The target is a NIPSNAP domain-containing protein from Paenibacillus.

Target sequence: MCKVFVEYTIDQENRLTYLYYMQKIIKQTGLELFEGTDQPGLFIEIWSDVNYTDYESMKIERLNPIKGSVWESFEDMILGGLSKLHIWHFSNPHTE

Starting binder: SELSLDEMERALERAKSERELRAIIREAMRYIKRFLRESEDELQKDALRELAELLAKARGIEDMRRVLRGVIRMLKIIEKDIEEERRRRRRQ

In silico complex, binder last:
Amino acid sequence: MCKVFVEYTIDQENRLTYLYYMQKIIKQTGLELFEGTDQPGLFIEIWSDVNYTDYESMKIERLNPIKGSVWESFEDMILGGLSKLHIWHFSNPHTE
Amino acid sequence: SELSLDEMERALERAKSERELRAIIREAMRYIKRFLRESEDELQKDALRELAELLAKARGIEDMRRVLRGVIRMLKIIEKDIEEERRRRRRQ
């Protein structure tokens, strides 16, 4: 099982706009979205069943969104811009 | 006639008084009410109702300015979504 984690902080004045976009994406994709309990505006997306090749494509798309992409507005909504978006690929550790 | 959302944003930048900000709030409320009638998407409607509540609770020049900035941004996005949905429905 593989997961992709995406982390960033959303500027508070963009919170409603951000959640509007993300609610649509969650509905279509089933990703899980979490906000820091003690860190308002810090969000983590969790994407399940994303292999490494698809993760590489996702990383390029998220850090370099094209015009018209659902991700285009994230540069303006993320505190510090897309350079502060962090993305990682994780897989189950070997248990045996 | 009616200010565009871009004109409303420029008016917000120039506004100096509570009276001016309240006039912009009234214009934003007109957009919210229109979009509530036009929207067929429950997520859009929920967002629009939340924007109306934020405007109703805003107090003082700095709070009104902050809230209006966010509301105008959100209205621009919802306007695009409604237009795209209309184009998509017409092609079907």

All structures and binding effects described here are computed predictions, not measurements.

## Position 43

Might the binder mutation L43->I be expected to weaken binding? No, predicted binding is far better. The starting binder has no reliable placement, whereas I43, in helix 3, rests against target Y20, Q23 and K24. Isoleucine branches closer to the backbone than leucine, which may suit this surface. This variant becomes the parent sequence.

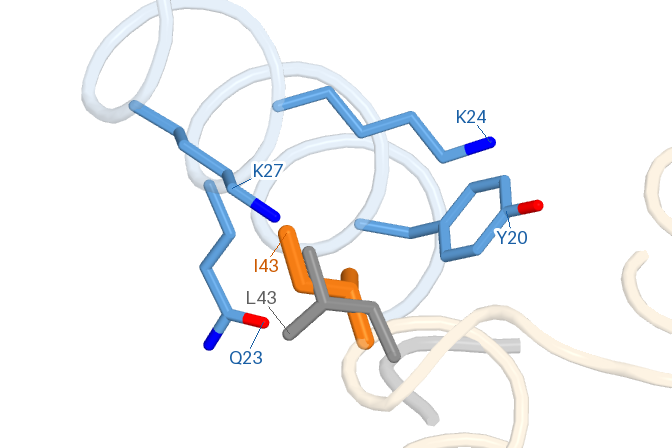
L43->I beside target Y20, Q23, K24 and K27, with the old side chain gray, the new one orange and target residues blue. Throughout, dashed lines are the polar contacts of just the one model drawn; the text follows the consensus of the predictions, so the two can differ.

## Positions 47 and 77

Does A47->Q with I77->M at least match the parent sequence? No, it is predicted to fall far short. Binder A47 lay against target Y20, and I77, in helix 4, against T17, Y20 and Y21. The variant cannot be placed reliably, and either mutation could be responsible.

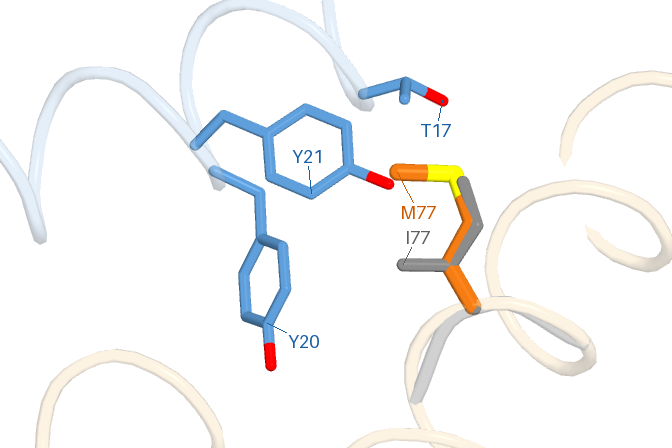
I77->M laid onto the parent's pose, near target T17, Y20 and Y21.

## Position 74

Does M74->F raise, lower or preserve predicted binding? It lowers it. The phenylalanine keeps methionine's contacts with target T17 and Y20 and adds L16, so contacts do not explain the loss. A rigid ring may fit less comfortably than a flexible chain.

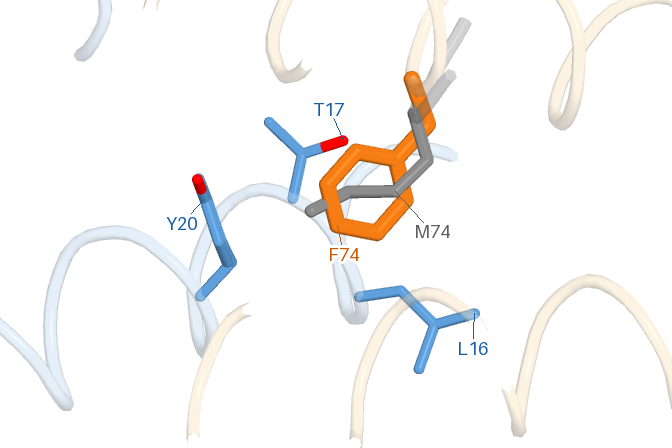
M74->F with target L16, T17 and Y20.

## Positions 50, 73, 77 and 81

Should we expect poorer binding from E50->R, R73->V, I77->M and D81->L together? Yes, far poorer, with no dependable pose. Binder R73 had formed a salt bridge to target E13 and a hydrogen bond to N14, and D81 had bonded to Y20 and K24. Valine and leucine can do neither, though no mutation can be singled out.

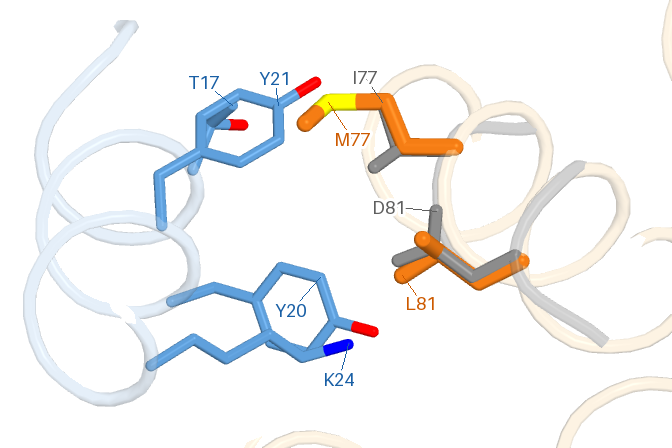
I77->M and D81->L laid onto the parent's pose, near target T17, Y20, Y21 and K24.

## Position 73

Can R73->T keep up with the parent sequence? Yes, its predicted binding is about the same. Threonine gives up the bonds to target E13 and N14 and only grazes T17, while binder I77 loses contact with T17. Arginine's polar bonds therefore seem dispensable, perhaps because water competes for them. The parent sequence stays.

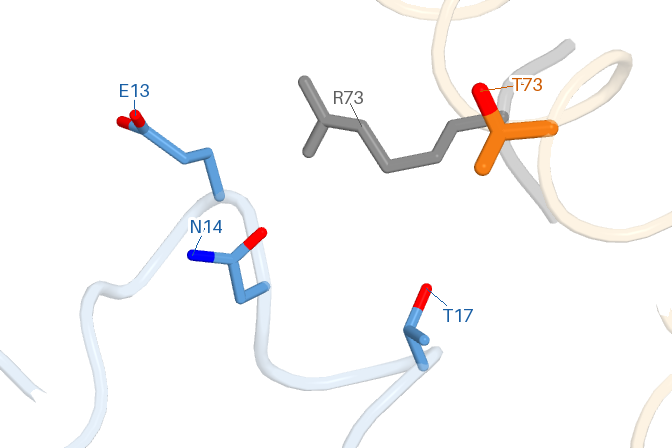
R73->T with target E13, N14 and T17.

## Positions 73, 77, 81 and 86

What do R73->K, I77->P, D81->A and R86->Q do to predicted binding? They lower it sharply, leaving the pose uncertain. Binder R86 had no lasting target contact, but I77 sat against target Y20 and Y21. Proline there could disrupt helix 4, making it a plausible but unproven culprit.

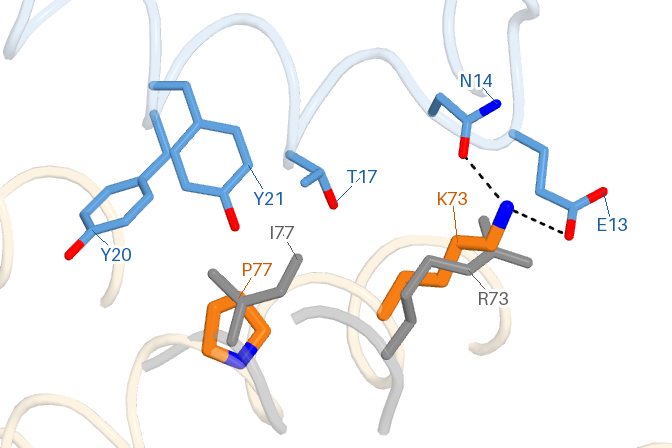
R73->K and I77->P with target E13, N14, T17, Y20 and Y21.

## Positions 50, 51, 69 and 73

Might E50->D, L51->Q, R69->M and R73->K be expected to bind more poorly? Yes, poorer binding is expected. Binder positions 50 and 51 lose touch with target L16, although L54 gains it. K73 keeps the hydrogen bond to target N14 but not the salt bridge to E13, which M69 only brushes. These effects cannot be separated.

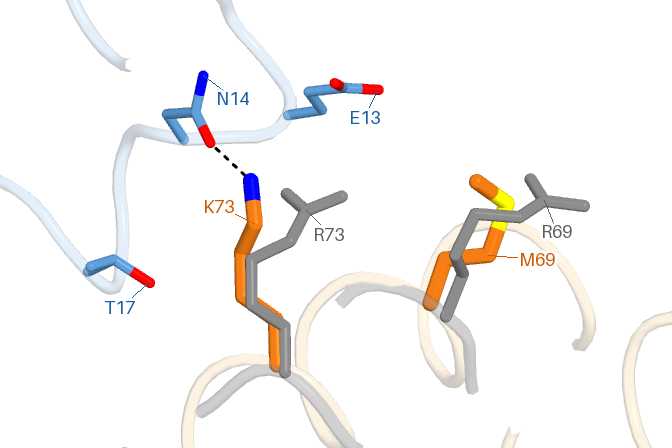
R73->K and R69->M with target E13, N14 and T17.

## Positions 44, 47, 77 and 81

Is a variant with Q44->Y, A47->R, I77->R and D81->V as good as its parent? No, it is predicted to be far worse, with no trustworthy placement. All the replaced residues touched target Y20, and Q44 and D81 hydrogen-bonded to it. Added bulk and charge may overwhelm that pocket.

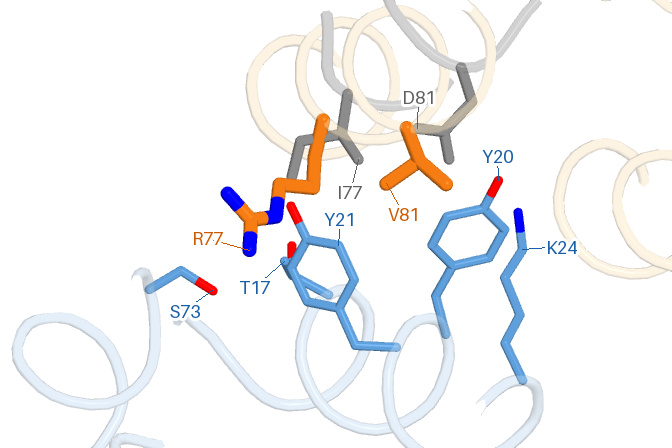
I77->R and D81->V laid onto the parent's pose, near target T17, Y20, Y21 and K24.

## Position 41

Does D41->F strengthen, weaken or preserve predicted binding? It weakens it. Binder D41, in a loop, formed a salt bridge with target K24, whereas phenylalanine finds no consistent partner. Losing that charge pairing may outweigh a new contact between binder L54 and target L16.

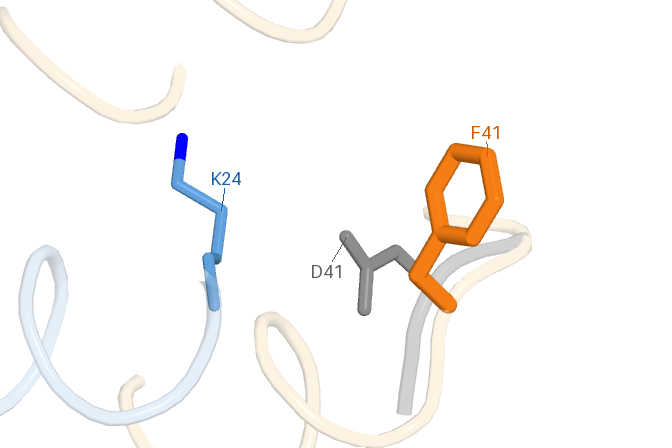
D41->F with target K24.

## Positions 43 and 47

Would I43->L with A47->W be expected to hurt binding? Yes, severely, and the pose becomes unreliable. Binder I43 and A47 both met target Y20. Leucine at 43 already fared badly in the starting binder, so this says little about tryptophan at 47.

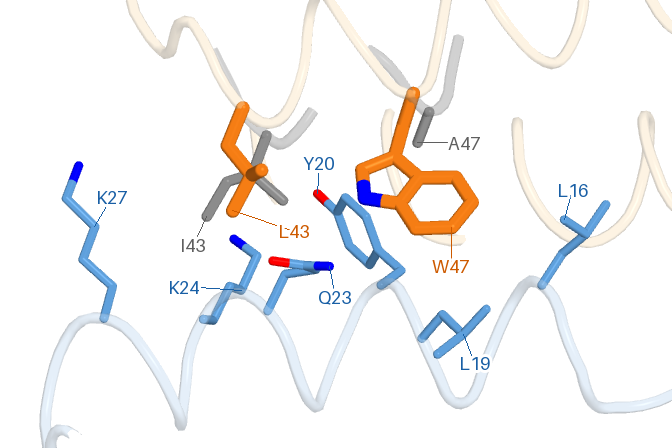
I43->L and A47->W with target L16, L19, Y20, Q23, K24 and K27.

## Positions 51 and 70

Does L51->G with G70->Q hold its own against the parent sequence? Yes, and it is predicted to surpass it by far. Binder G70 had no regular contact, but Q70 lies against target E13 and L16 and hydrogen-bonds to the L16 backbone. Binder L54 reaches L16 and R69 pairs with E13, while the D41 salt bridge and M74's contacts with T17 and Y20 disappear.

Position 51 still only skims target L16, but removing its side chain may let the helices settle differently. Both mutations are carried forward.

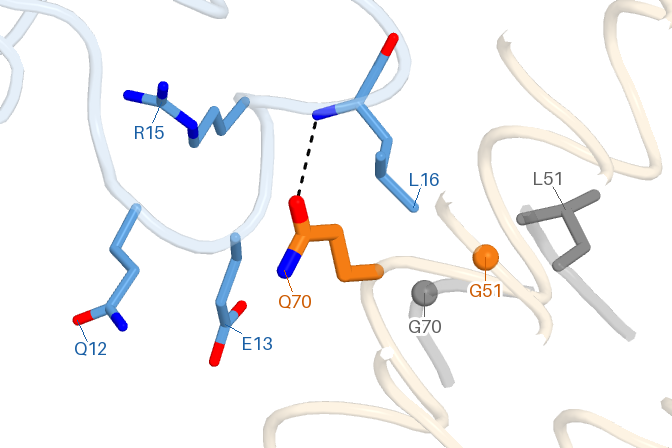
G70->Q and L51->G with target Q12, E13, R15 and L16.

## Positions 43, 71, 77 and 78

How do I43->T, V71->A, I77->M and I78->E affect predicted binding? They lower it greatly, and no clear pose remains. Binder I43, I77 and I78 all enclosed target Y20, while V71 grazed L16. Polar threonine and charged glutamate probably make poor replacements around an aromatic ring.

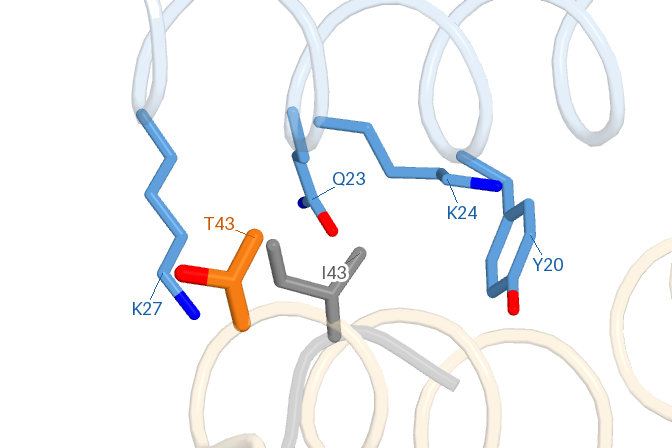
I43->T with target Y20, Q23, K24 and K27.

## Position 44

Might Q44->D be expected to bind more poorly? Yes, much more poorly. Yet aspartate keeps glutamine's contact and hydrogen bond with target Y20, and both it and binder D41 gain salt bridges to K24. The contacts leave this loss unexplained.

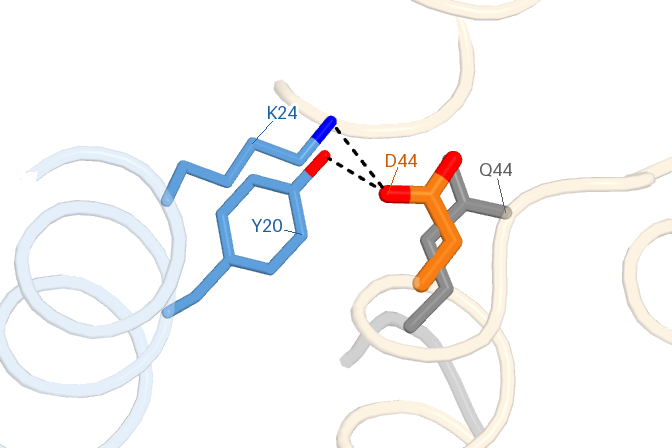
Q44->D with target Y20 and K24.

## Positions 70 and 74

Does Q70->K with M74->F meet the parent's standard? No, predicted binding falls short. K70 still touches target L16 but loses the backbone hydrogen bond and E13, while F74 adds Y20. Binder L54 leaves L16, and D41 replaces D81 as K24's partner. The earlier M74->F result suggests that phenylalanine contributes to the decline.

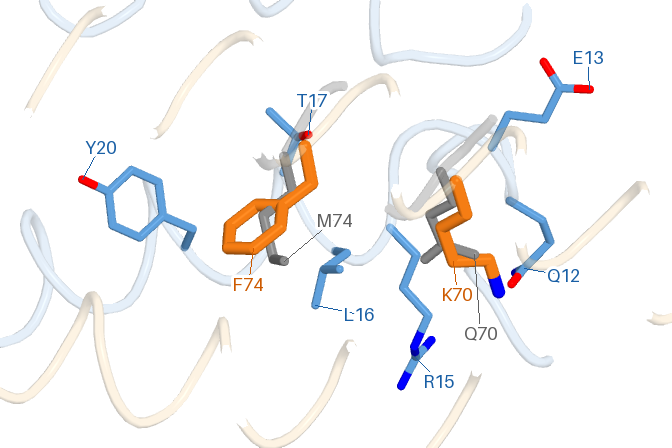
Q70->K and M74->F with target Q12, E13, R15, L16, T17 and Y20.

## Positions 70 and 73

Do Q70->Y and R73->N raise, lower or preserve predicted binding? They lower it steeply, with no credible placement. Binder Q70 had engaged target E13 and L16, and R73 had bonded to N14. Since position 73 tolerated threonine earlier, a bulky ring at 70 is the likelier problem.

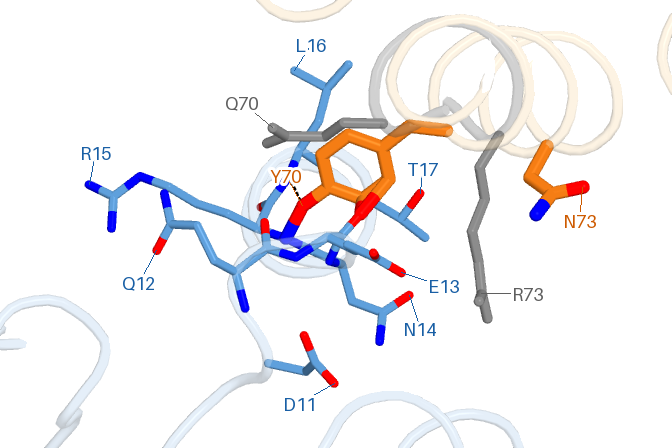
Q70->Y and R73->N with target residues D11 through T17.

## Positions 47 and 77 again

Should A47->F with I77->A be expected to weaken binding? No, it should bind better. Where alanine met only target Y20, F47 spans L19, Y20 and Q23. A77 gives up T17 but keeps Y20 and Y21. Growing one side chain while shrinking the other may fit Y20 more snugly. Both mutations enter the parent sequence.

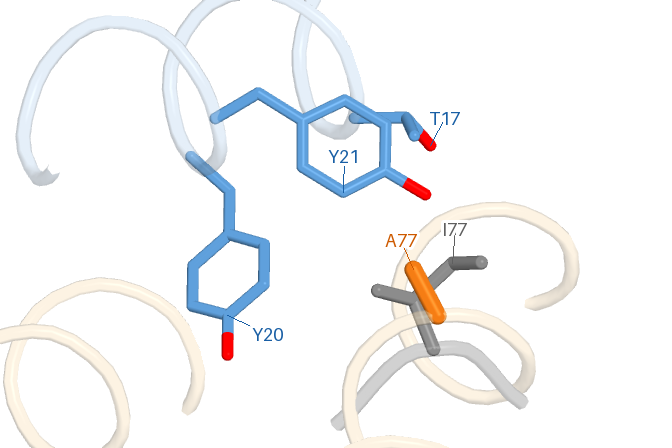
I77->A with target T17, Y20 and Y21.

## Positions 54 and 77

Does L54->I with A77->R at least equal the parent sequence? No, it is predicted to fall short. Binder position 54 keeps target L16, and R77 adds T17 and a hydrogen bond to Y21. These contacts do not account for the drop, though holding arginine against the tyrosines may be costly.

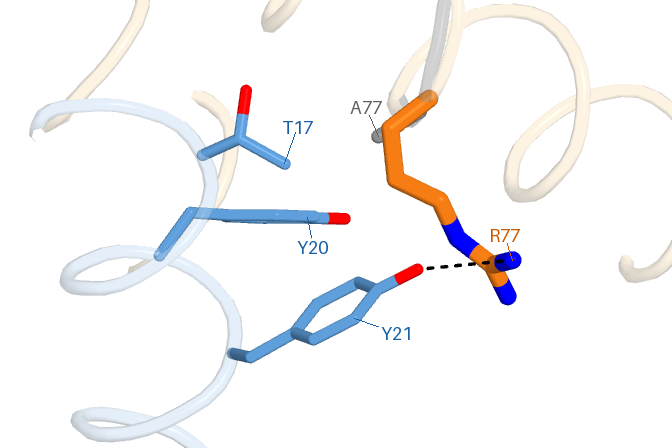
A77->R with target T17, Y20 and Y21.

## Positions 70 and 73 again

Which way do Q70->G and R73->K move predicted binding? They leave it about the same. G70 makes only glancing contact with target E13, L16 and T17, and K73 keeps the E13 salt bridge but loses N14. Glutamine at 70 thus appears nonessential in this setting. The parent sequence stays.

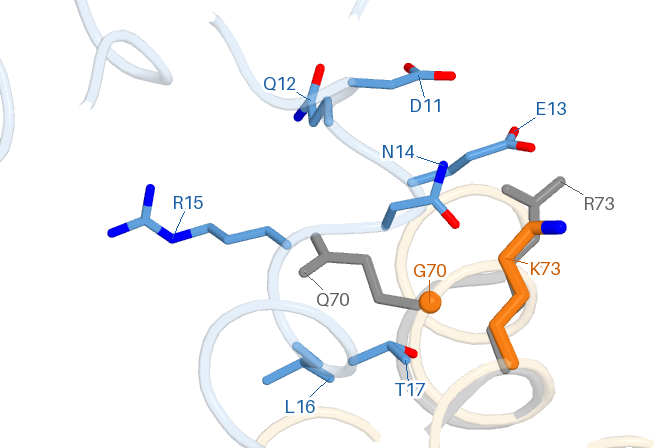
R73->K and Q70->G with target residues D11 through T17.

## Positions 44, 70, 73 and 81

Might Q44->D, Q70->M, R73->K and D81->A together be expected to bind more poorly? No, they should bind better. Nonpolar M70 keeps target L16, and K73 touches E13 without arginine's polar bonds. A81 loses its bonds to target Y20 and K24, while D44 bonds to both and D41 also pairs with K24.

Q44->D was unfavorable alone in an earlier parent, so removing D81 may relieve crowding of negative charge, though no variant isolates this. All these mutations are kept.

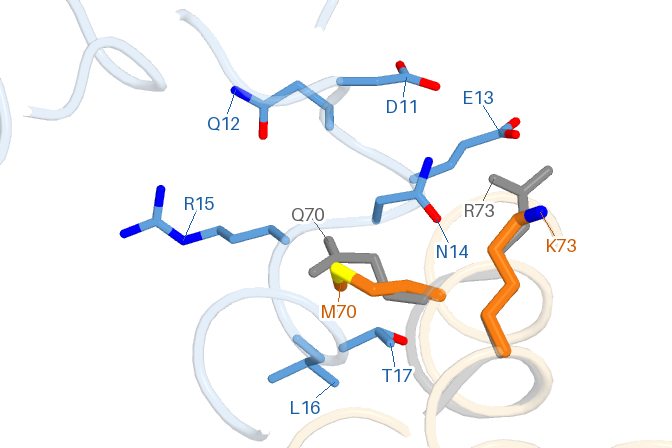
Q70->M and R73->K with target residues D11 through T17.

## What the predictions favor

That last variant is the best overall, with a confidently modelled interface and far better predicted binding than the start.

Final binder: SELSLDEMERALERAKSERELRAIIREAMRYIKRFLRESEDEIDKDFLREGAELLAKARGIEDMRRVLRMVIKMLKAIEKAIEEERRRRRRQ

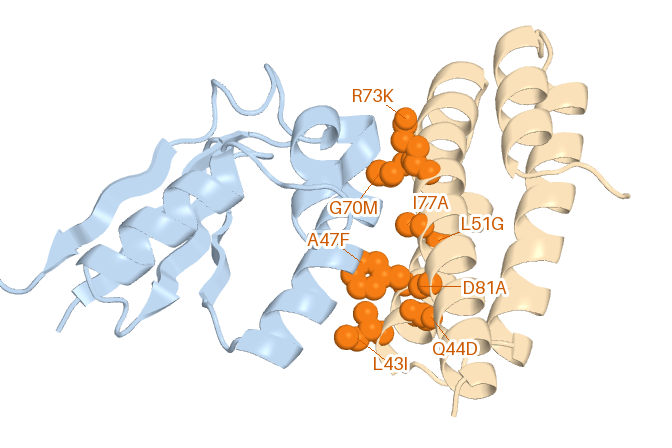
The final complex, with the target pale blue, the binder pale orange and side chains that differ from the start as orange spheres.

The predictions favor a mostly nonpolar enclosure for target Y20, formed by binder I43, F47, A77 and I78. Isoleucine at 43 has the clearest individual support, while a large ring at 47 works alongside a small residue at 77. Target L16 is covered by aliphatic L54, M70 and M74, with glycine nearby at 51.

Charges complete the interface: binder D41 and D44 pair with target K24, and R69 with E13. Position 73 is comparatively tolerant.

The predictions argue against leucine at 43, phenylalanine at 41 or 74, and aspartate at 44 while D81 remains. More tentatively, since they appear only in combinations, they disfavor methionine, proline or arginine at 77, tyrosine at 70, and polar replacements at 43 or 78.